# Mutating a nanobody against a Bacteroides DUF4286 family protein

The target, a DUF4286 family protein from Bacteroides sp.: MMTIFNTTFFFAEAIAEKLRAELRTHWLKASTSLGVLPPLVLRMDAEEGVCRLAIQTYLQSPVEAERFEQEIASVLISYLTSMFGPEQFTAFSTIMEETEL

The starting nanobody, numbered sequentially rather than by an antibody scheme: QVQLQESGGGLVQAGGSLRLSCAASGTTSSIFFTGWYRQAPGKERELVAGISDDGDTRYADSVKSRFTISRDNAKNTVYLQMNSLKPEDTAVYYCAAFAFDGVYRFYWGQGTQVTVSS

Backbone model:
Amino acid sequence: MMTIFNTTFFFAEAIAEKLRAELRTHWLKASTSLGVLPPLVLRMDAEEGVCRLAIQTYLQSPVEAERFEQEIASVLISYLTSMFGPEQFTAFSTIMEETEL
Amino acid sequence: QVQLQESGGGLVQAGGSLRLSCAASGTTSSIFFTGWYRQAPGKERELVAGISDDGDTRYADSVKSRFTISRDNAKNTVYLQMNSLKPEDTAVYYCAAFAFDGVYRFYWGQGTQVTVSS
């Protein structure tokens, strides 16, 4: 059974190139190093000039997901928010577990 | 571990200049971003200027063209040159650093008061 740490990023087109580079350097590197599977990077259609993408990090358990949130995600979101400003950048994370129907 | 020591604050008349310094010690090679933040009474702390390890800079709109951030890597020191100071710039100014050494960490200095009199 696998735990998914999903983060959806919302950002202005004006910062898109620099934001993607920051995510590659810090977030994707951490997701690749700590994940049990390669992370999934997903583009979503832009709405009203707001770009959207998600990064899914595959982790062994909810405990590992909470650690990722505390040691990686919350710090990097604070960093990115201070770099770009809350009017151009925001992100939301959700911890999900694989399940059966 | 990173420690930050600010200096250069004080009282200045409107239109004047100050230069703030943020000297970093400890595991300074782990720092990838240093910023100057300020907090006025009754307001939230805000980023004033920041500099990344690749040299990119960012400024708040309210200080653009008046303030300049720079870095001296040999001294592990980041500077904020503040020109054309206004009473609205009155605040406690904090230096902060983002670092990675296997985990991400954020470090704050103790702050330095800047007071601009009209």

All structures and effects on binding described here are a model's predictions, plausible but unmeasured.

## Candidate 1: Y104V

Y104, in the binder's CDR3, hydrogen-bonds to target H26 and rests against H26, I72, V75 and L76. Replacing it with valine is predicted to destabilize the complex severely, so the starting design remains the current lead. The model finds no reliable binding mode. Valine may be too short to cover this largely hydrophobic patch, with too little support elsewhere to compensate.

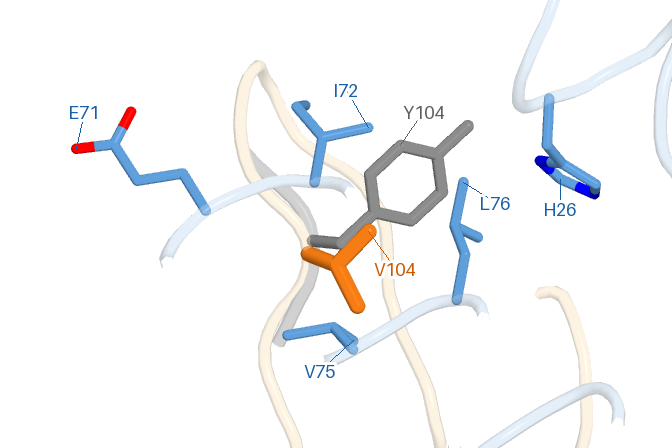
Y104V overlaid on the earlier pose near target H26, I72, V75 and L76, with the old side chain gray, the new one orange and target residues blue. The close-ups each come from a single predicted structure, whose polar contacts are dashed; a bond that most other predictions lack is treated as absent in the text.

## Candidate 2: F98Y

F98 in CDR3 lies against the target's helical residues V75, S78 and Y79. The tyrosine variant scores above the current lead and replaces it. Y98 keeps those contacts and adds hydrogen bonds to the side chain and backbone of target S78. The gain probably comes from giving a nearby polar group a partner while preserving the ring's fit.

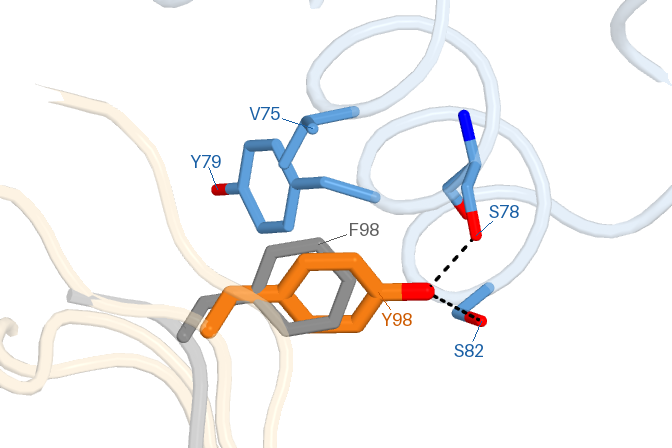
F98Y beside target V75, S78, Y79 and S82.

## Candidate 3: F32L

In CDR1, F32 contacts target H26 and Y79. With leucine here, the nanobody is predicted to bind far worse. No dependable complex emerges, perhaps because a branched side chain meets these two target rings less well than a flat one does.

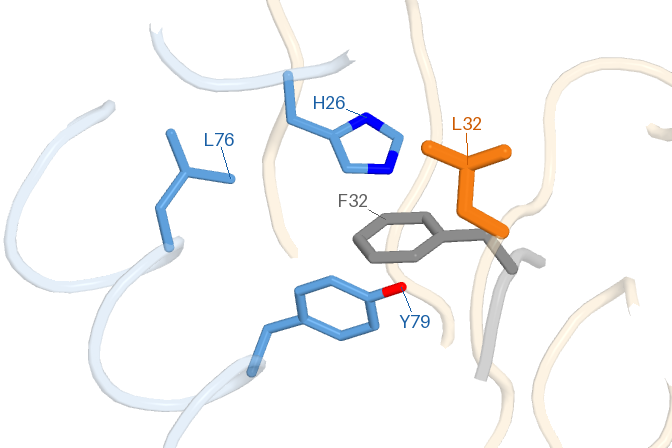
F32L beside target H26, L76 and Y79.

## Candidate 4: Y104V

Valine again replaces the CDR3 tyrosine that touches target H26, I72, V75 and L76, now with Y98 in the binder. The candidate scores far below the current lead. Its placement is uncertain, suggesting that Y98 alone cannot make up for the lost contacts.

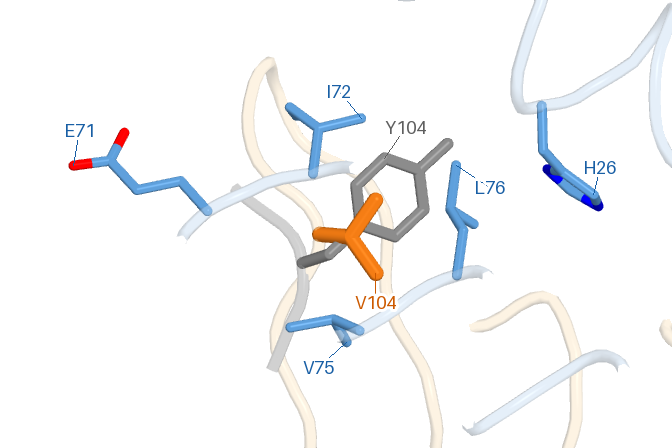
Y104V among target H26, I72, V75 and L76.

## Candidate 5: D54E

D54 in CDR2 has no persistent contact with the target. Lengthening it to glutamate is predicted to be tolerated, with essentially no change, and the current lead keeps D54. E54 finds no lasting partner either and carries the same charge, which likely explains the indifference.

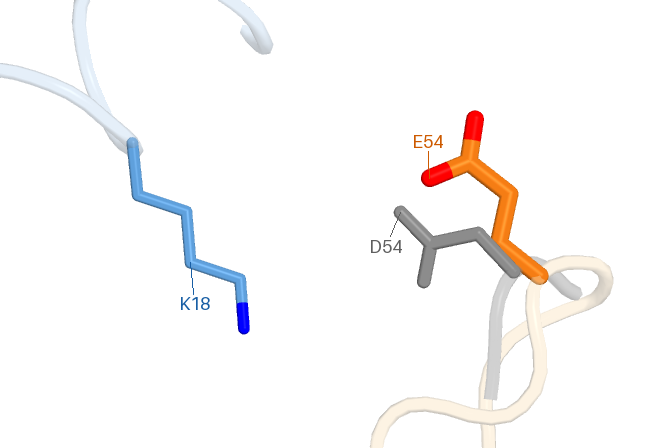
D54E shown with target K18.

## Candidate 6: F32V

Valine takes the place of the CDR1 ring that meets target H26 and Y79. This mutation is predicted to be highly damaging. The model cannot settle on an interface; valine, shorter even than leucine, probably supplies too little contact surface.

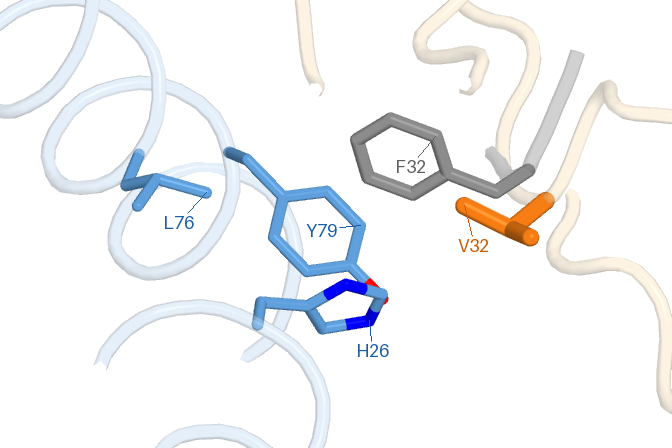
F32V near target H26, L76 and Y79.

## Candidate 7: Y104F

Phenylalanine retains the ring of binder Y104, which covers target I72, V75 and L76, and removes the hydroxyl available to bond with target H26. Predicted binding is far worse. There is no trustworthy structure to inspect, but so small a chemical difference suggests that the current lead depends on that hydroxyl.

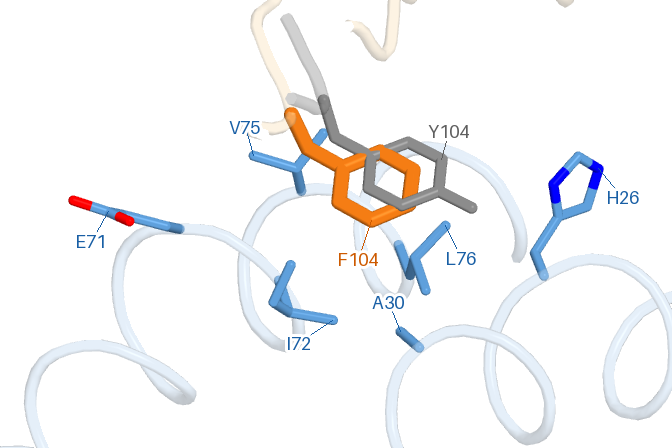
Y104F among target H26, A30, I72, V75 and L76.

## Candidate 8: G55D/Y104L/F106E

G55 in CDR2 and F106 in CDR3, neither in regular contact with the target, become acidic, while leucine replaces Y104 on the patch around target H26. Together the mutations are predicted to destabilize the complex greatly. No clear binding mode remains. Losing Y104 could account for this, so the result says little about either acid.

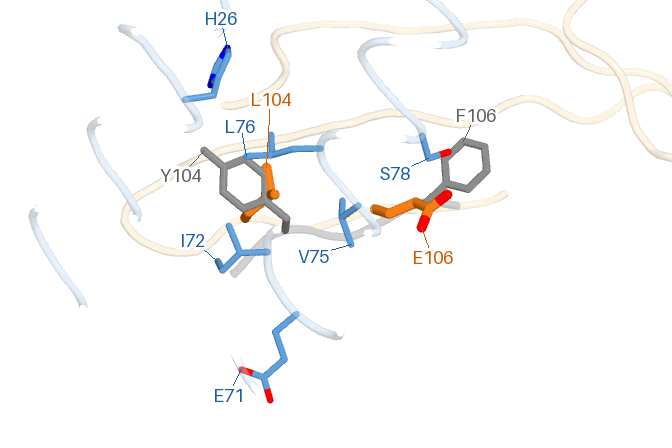
Y104L and F106E with target H26, I72, V75, L76 and S78.

## Candidate 9: F33W

F33 in CDR1 sits against target Y79 and M83. Enlarged to tryptophan, it gives a candidate that scores below the current lead. W33 keeps both partners and also reaches target S82, so the contacts do not explain the decline. The larger ring may simply fit less comfortably.

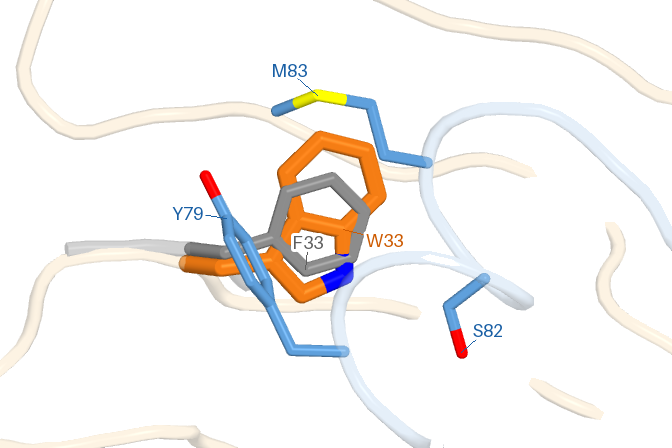
F33W beside target Y79, S82 and M83.

## Candidate 10: F33L/R58Q/Y104M

All three binding loops change: F33 touches target Y79 and M83, R58 in CDR2 contacts target M83 and hydrogen-bonds to its backbone, and Y104 covers the patch around target H26. The combination is predicted to be severely damaging. The nanobody cannot be placed reliably, and although losing Y104 is a likely contributor, the three effects cannot be separated.

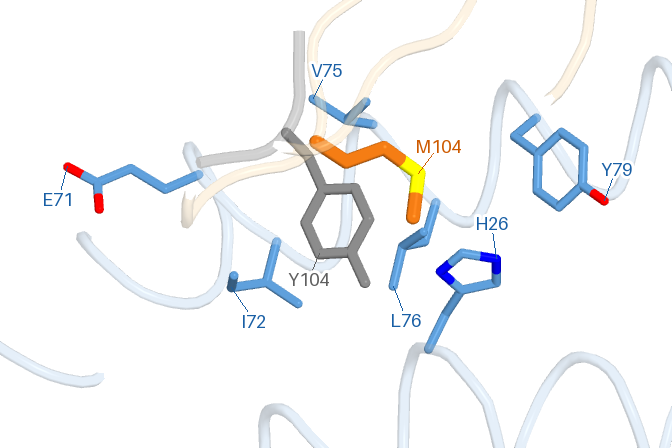
Y104M overlaid on the earlier pose near target H26, I72, V75, L76 and Y79.

## Candidate 11: Y104W

Tryptophan puts a larger aromatic group where binder Y104 meets target H26, I72, V75 and L76. It scores far below tyrosine and yields no convincing complex. Its different shape and hydrogen-bond geometry presumably keep it from reproducing tyrosine's fit.

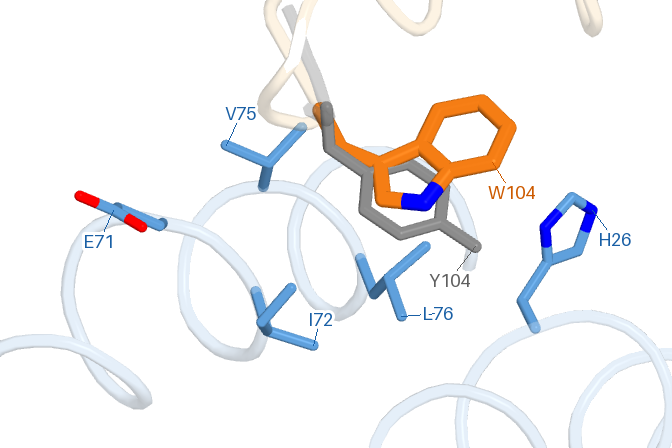
Y104W overlaid on the earlier pose near target H26, I72, V75 and L76.

## Candidate 12: F32Y

This mutation adds a hydroxyl to the CDR1 ring lying against target H26 and Y79. The variant is predicted to bind much worse, and its contacts cannot be assigned. The hydroxyl may lack room or a partner here, whereas the same addition at binder position 98 finds a serine to bond with.

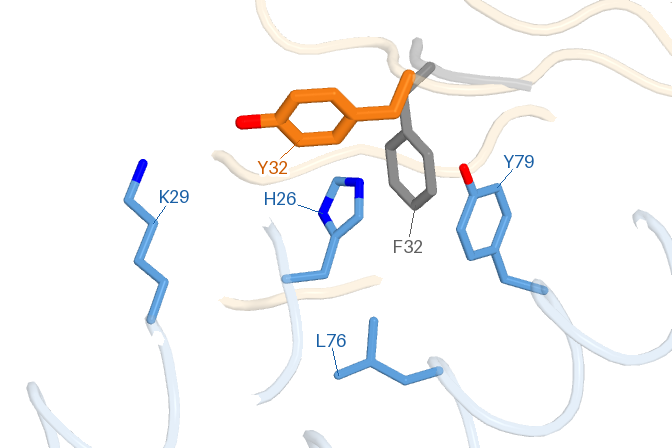
F32Y near target H26, K29, L76 and Y79.

## Candidate 13: F106E

F106 in CDR3, which makes no sustained target contact, now becomes glutamate on its own. The mutation is predicted to stabilize the complex greatly, making F98Y/F106E the current lead. E106 hydrogen-bonds to target S78, while binder Y98 loses its packing against that serine. The new bond may explain the gain, possibly helped by removing an unused hydrophobic ring. In candidate 8, the accompanying mutations apparently mask this benefit.

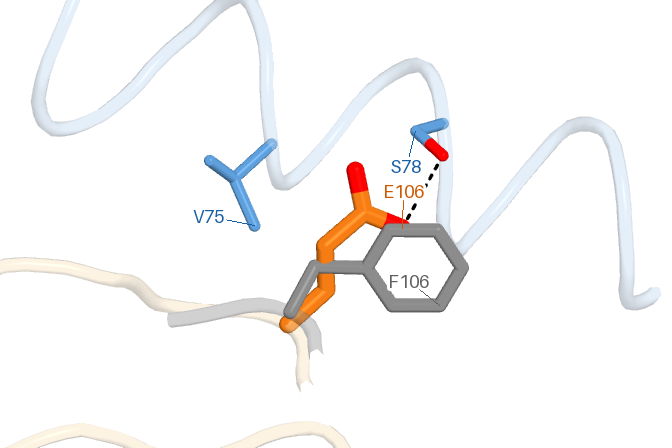
F106E beside target V75 and S78.

## Candidate 14: F32L

Leucine again replaces the CDR1 phenylalanine that contacts target H26 and Y79, this time with E106 in the binder. The candidate scores below the current lead and is set aside. Unlike candidate 3, it forms a defined complex, with L32 touching both target rings, which suggests that E106 cushions the change.

Other binder contacts shift. F33 gains packing against target S82 as framework Y37 loses it, R58 leaves target M83 to bond with the S82 backbone, and Y98 again rests on target S78.

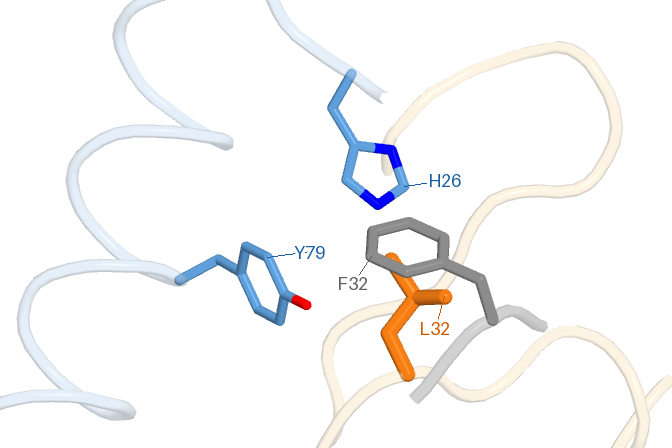
F32L beside target H26 and Y79.

## Candidate 15: F33Y/F100L/Y104S

Binder F33 contacts target Y79 and M83, while F100 in CDR3 has no consistent partner. In the current lead, Y104 covers its usual patch, hydrogen-bonds to the side chain and backbone of target H26, and pairs backbone to backbone with target E71. Mutating all three is predicted to be very damaging, and leaves no credible interface. Serine probably offers the hydrophobic patch too little, though the other mutations may contribute.

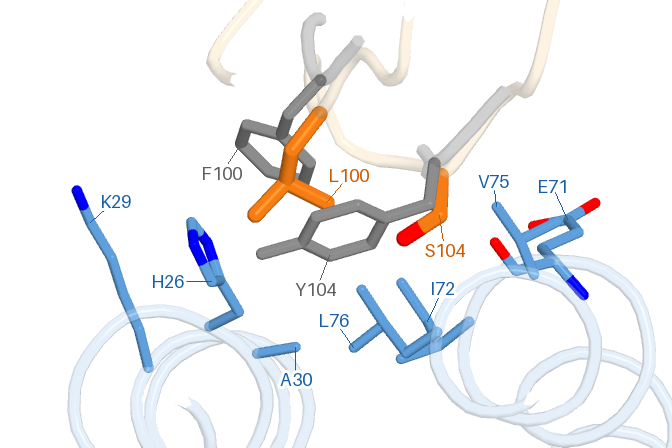
Y104S and F100L with target H26, K29, E71, I72, V75 and L76.

## Candidate 16: F32L/F100Q/Y104V

Three binder rings are replaced: F32 against target H26 and Y79, F100 without a regular partner, and Y104 against target H26, E71, I72, V75 and L76. The combination is predicted to be advantageous and becomes the current lead.

L32 keeps both partners, V104 touches only target H26 and L76, and Q100 just grazes target H26 and K29. Binder D54 gains a salt bridge to target K18, while F33, Y37 and R58 shift as in candidate 14. A small resettling of the nanobody may let the smaller side chains work together. No single mutation can take the credit: F32L alone scores below its parent, F100Q is never isolated, and Y104V is tested alone only without E106.

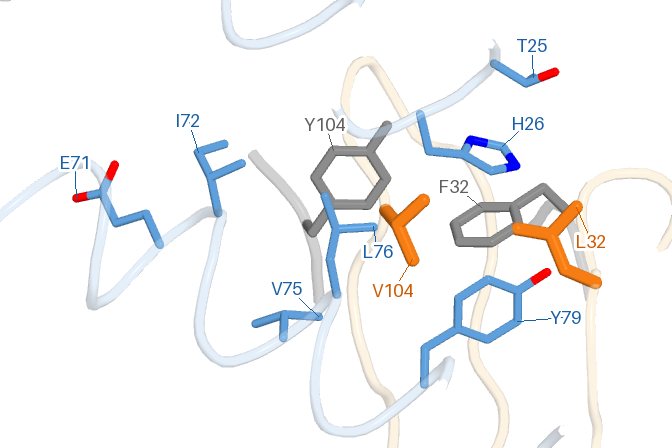
Y104V and F32L with target H26, I72, V75, L76 and Y79.

## Candidate 17: L32Y/D54E/V104I

Each side chain grows: L32 against target H26 and Y79, D54 in its salt bridge with target K18, and V104 against target H26 and L76. The result scores far below the current lead, with no well-defined binding mode. Tyrosine at position 32 is a plausible cause, given candidate 12, but either other mutation could also disturb the fit.

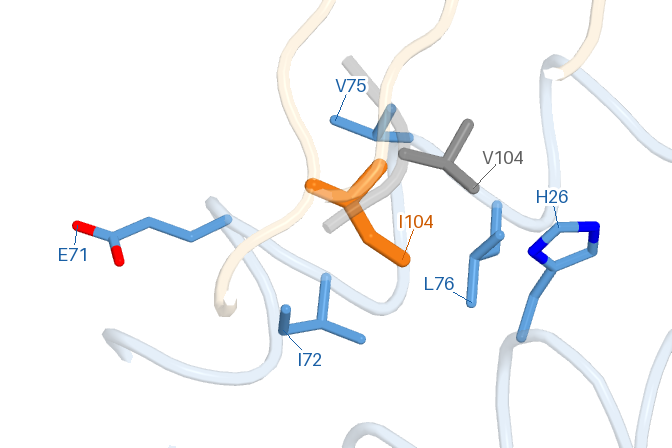
V104I among target H26, I72, V75 and L76.

## F32L/F98Y/F100Q/Y104V/F106E

Candidate 16 is the best design overall, with a confidently modelled interface and far better predicted binding than the starting nanobody.

Its sequence: QVQLQESGGGLVQAGGSLRLSCAASGTTSSILFTGWYRQAPGKERELVAGISDDGDTRYADSVKSRFTISRDNAKNTVYLQMNSLKPEDTAVYYCAAYAQDGVVREYWGQGTQVTVSS

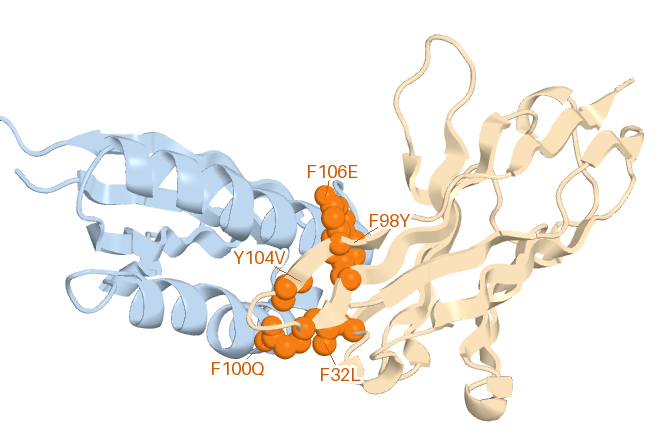
The whole final complex, with the target pale blue, the binder pale orange and side chains that differ from the start as orange spheres.

## What the predictions favor against this target

The predictions favor aromatic rings along the target helix from V75 to M83. Binder position 98 prefers tyrosine to phenylalanine against target V75, S78 and Y79, and position 33 prefers phenylalanine to tryptophan against target Y79, S82 and M83.

Mostly polar contacts surround this core. Binder D54 and D56 pair with target K18, while Y37 and R58 hydrogen-bond to target S82 and framework L47 rests against it. Glutamate is strongly favored over phenylalanine at binder position 106, although neither its hydrogen bond to target S78 nor those of Y98 appear in the final interface.

Around target H26, the modelled interface relies on hydrophobic contact from binder positions 32 and 104, with V103 covering target I72. Either F32 with Y104 or, better, L32 with V104 serves, but the smaller pair is seen only alongside Q100 and E106 and is best kept with them. The predictions argue against valine or tyrosine at position 32, tryptophan at 33, and replacing Y104 without supporting mutations elsewhere.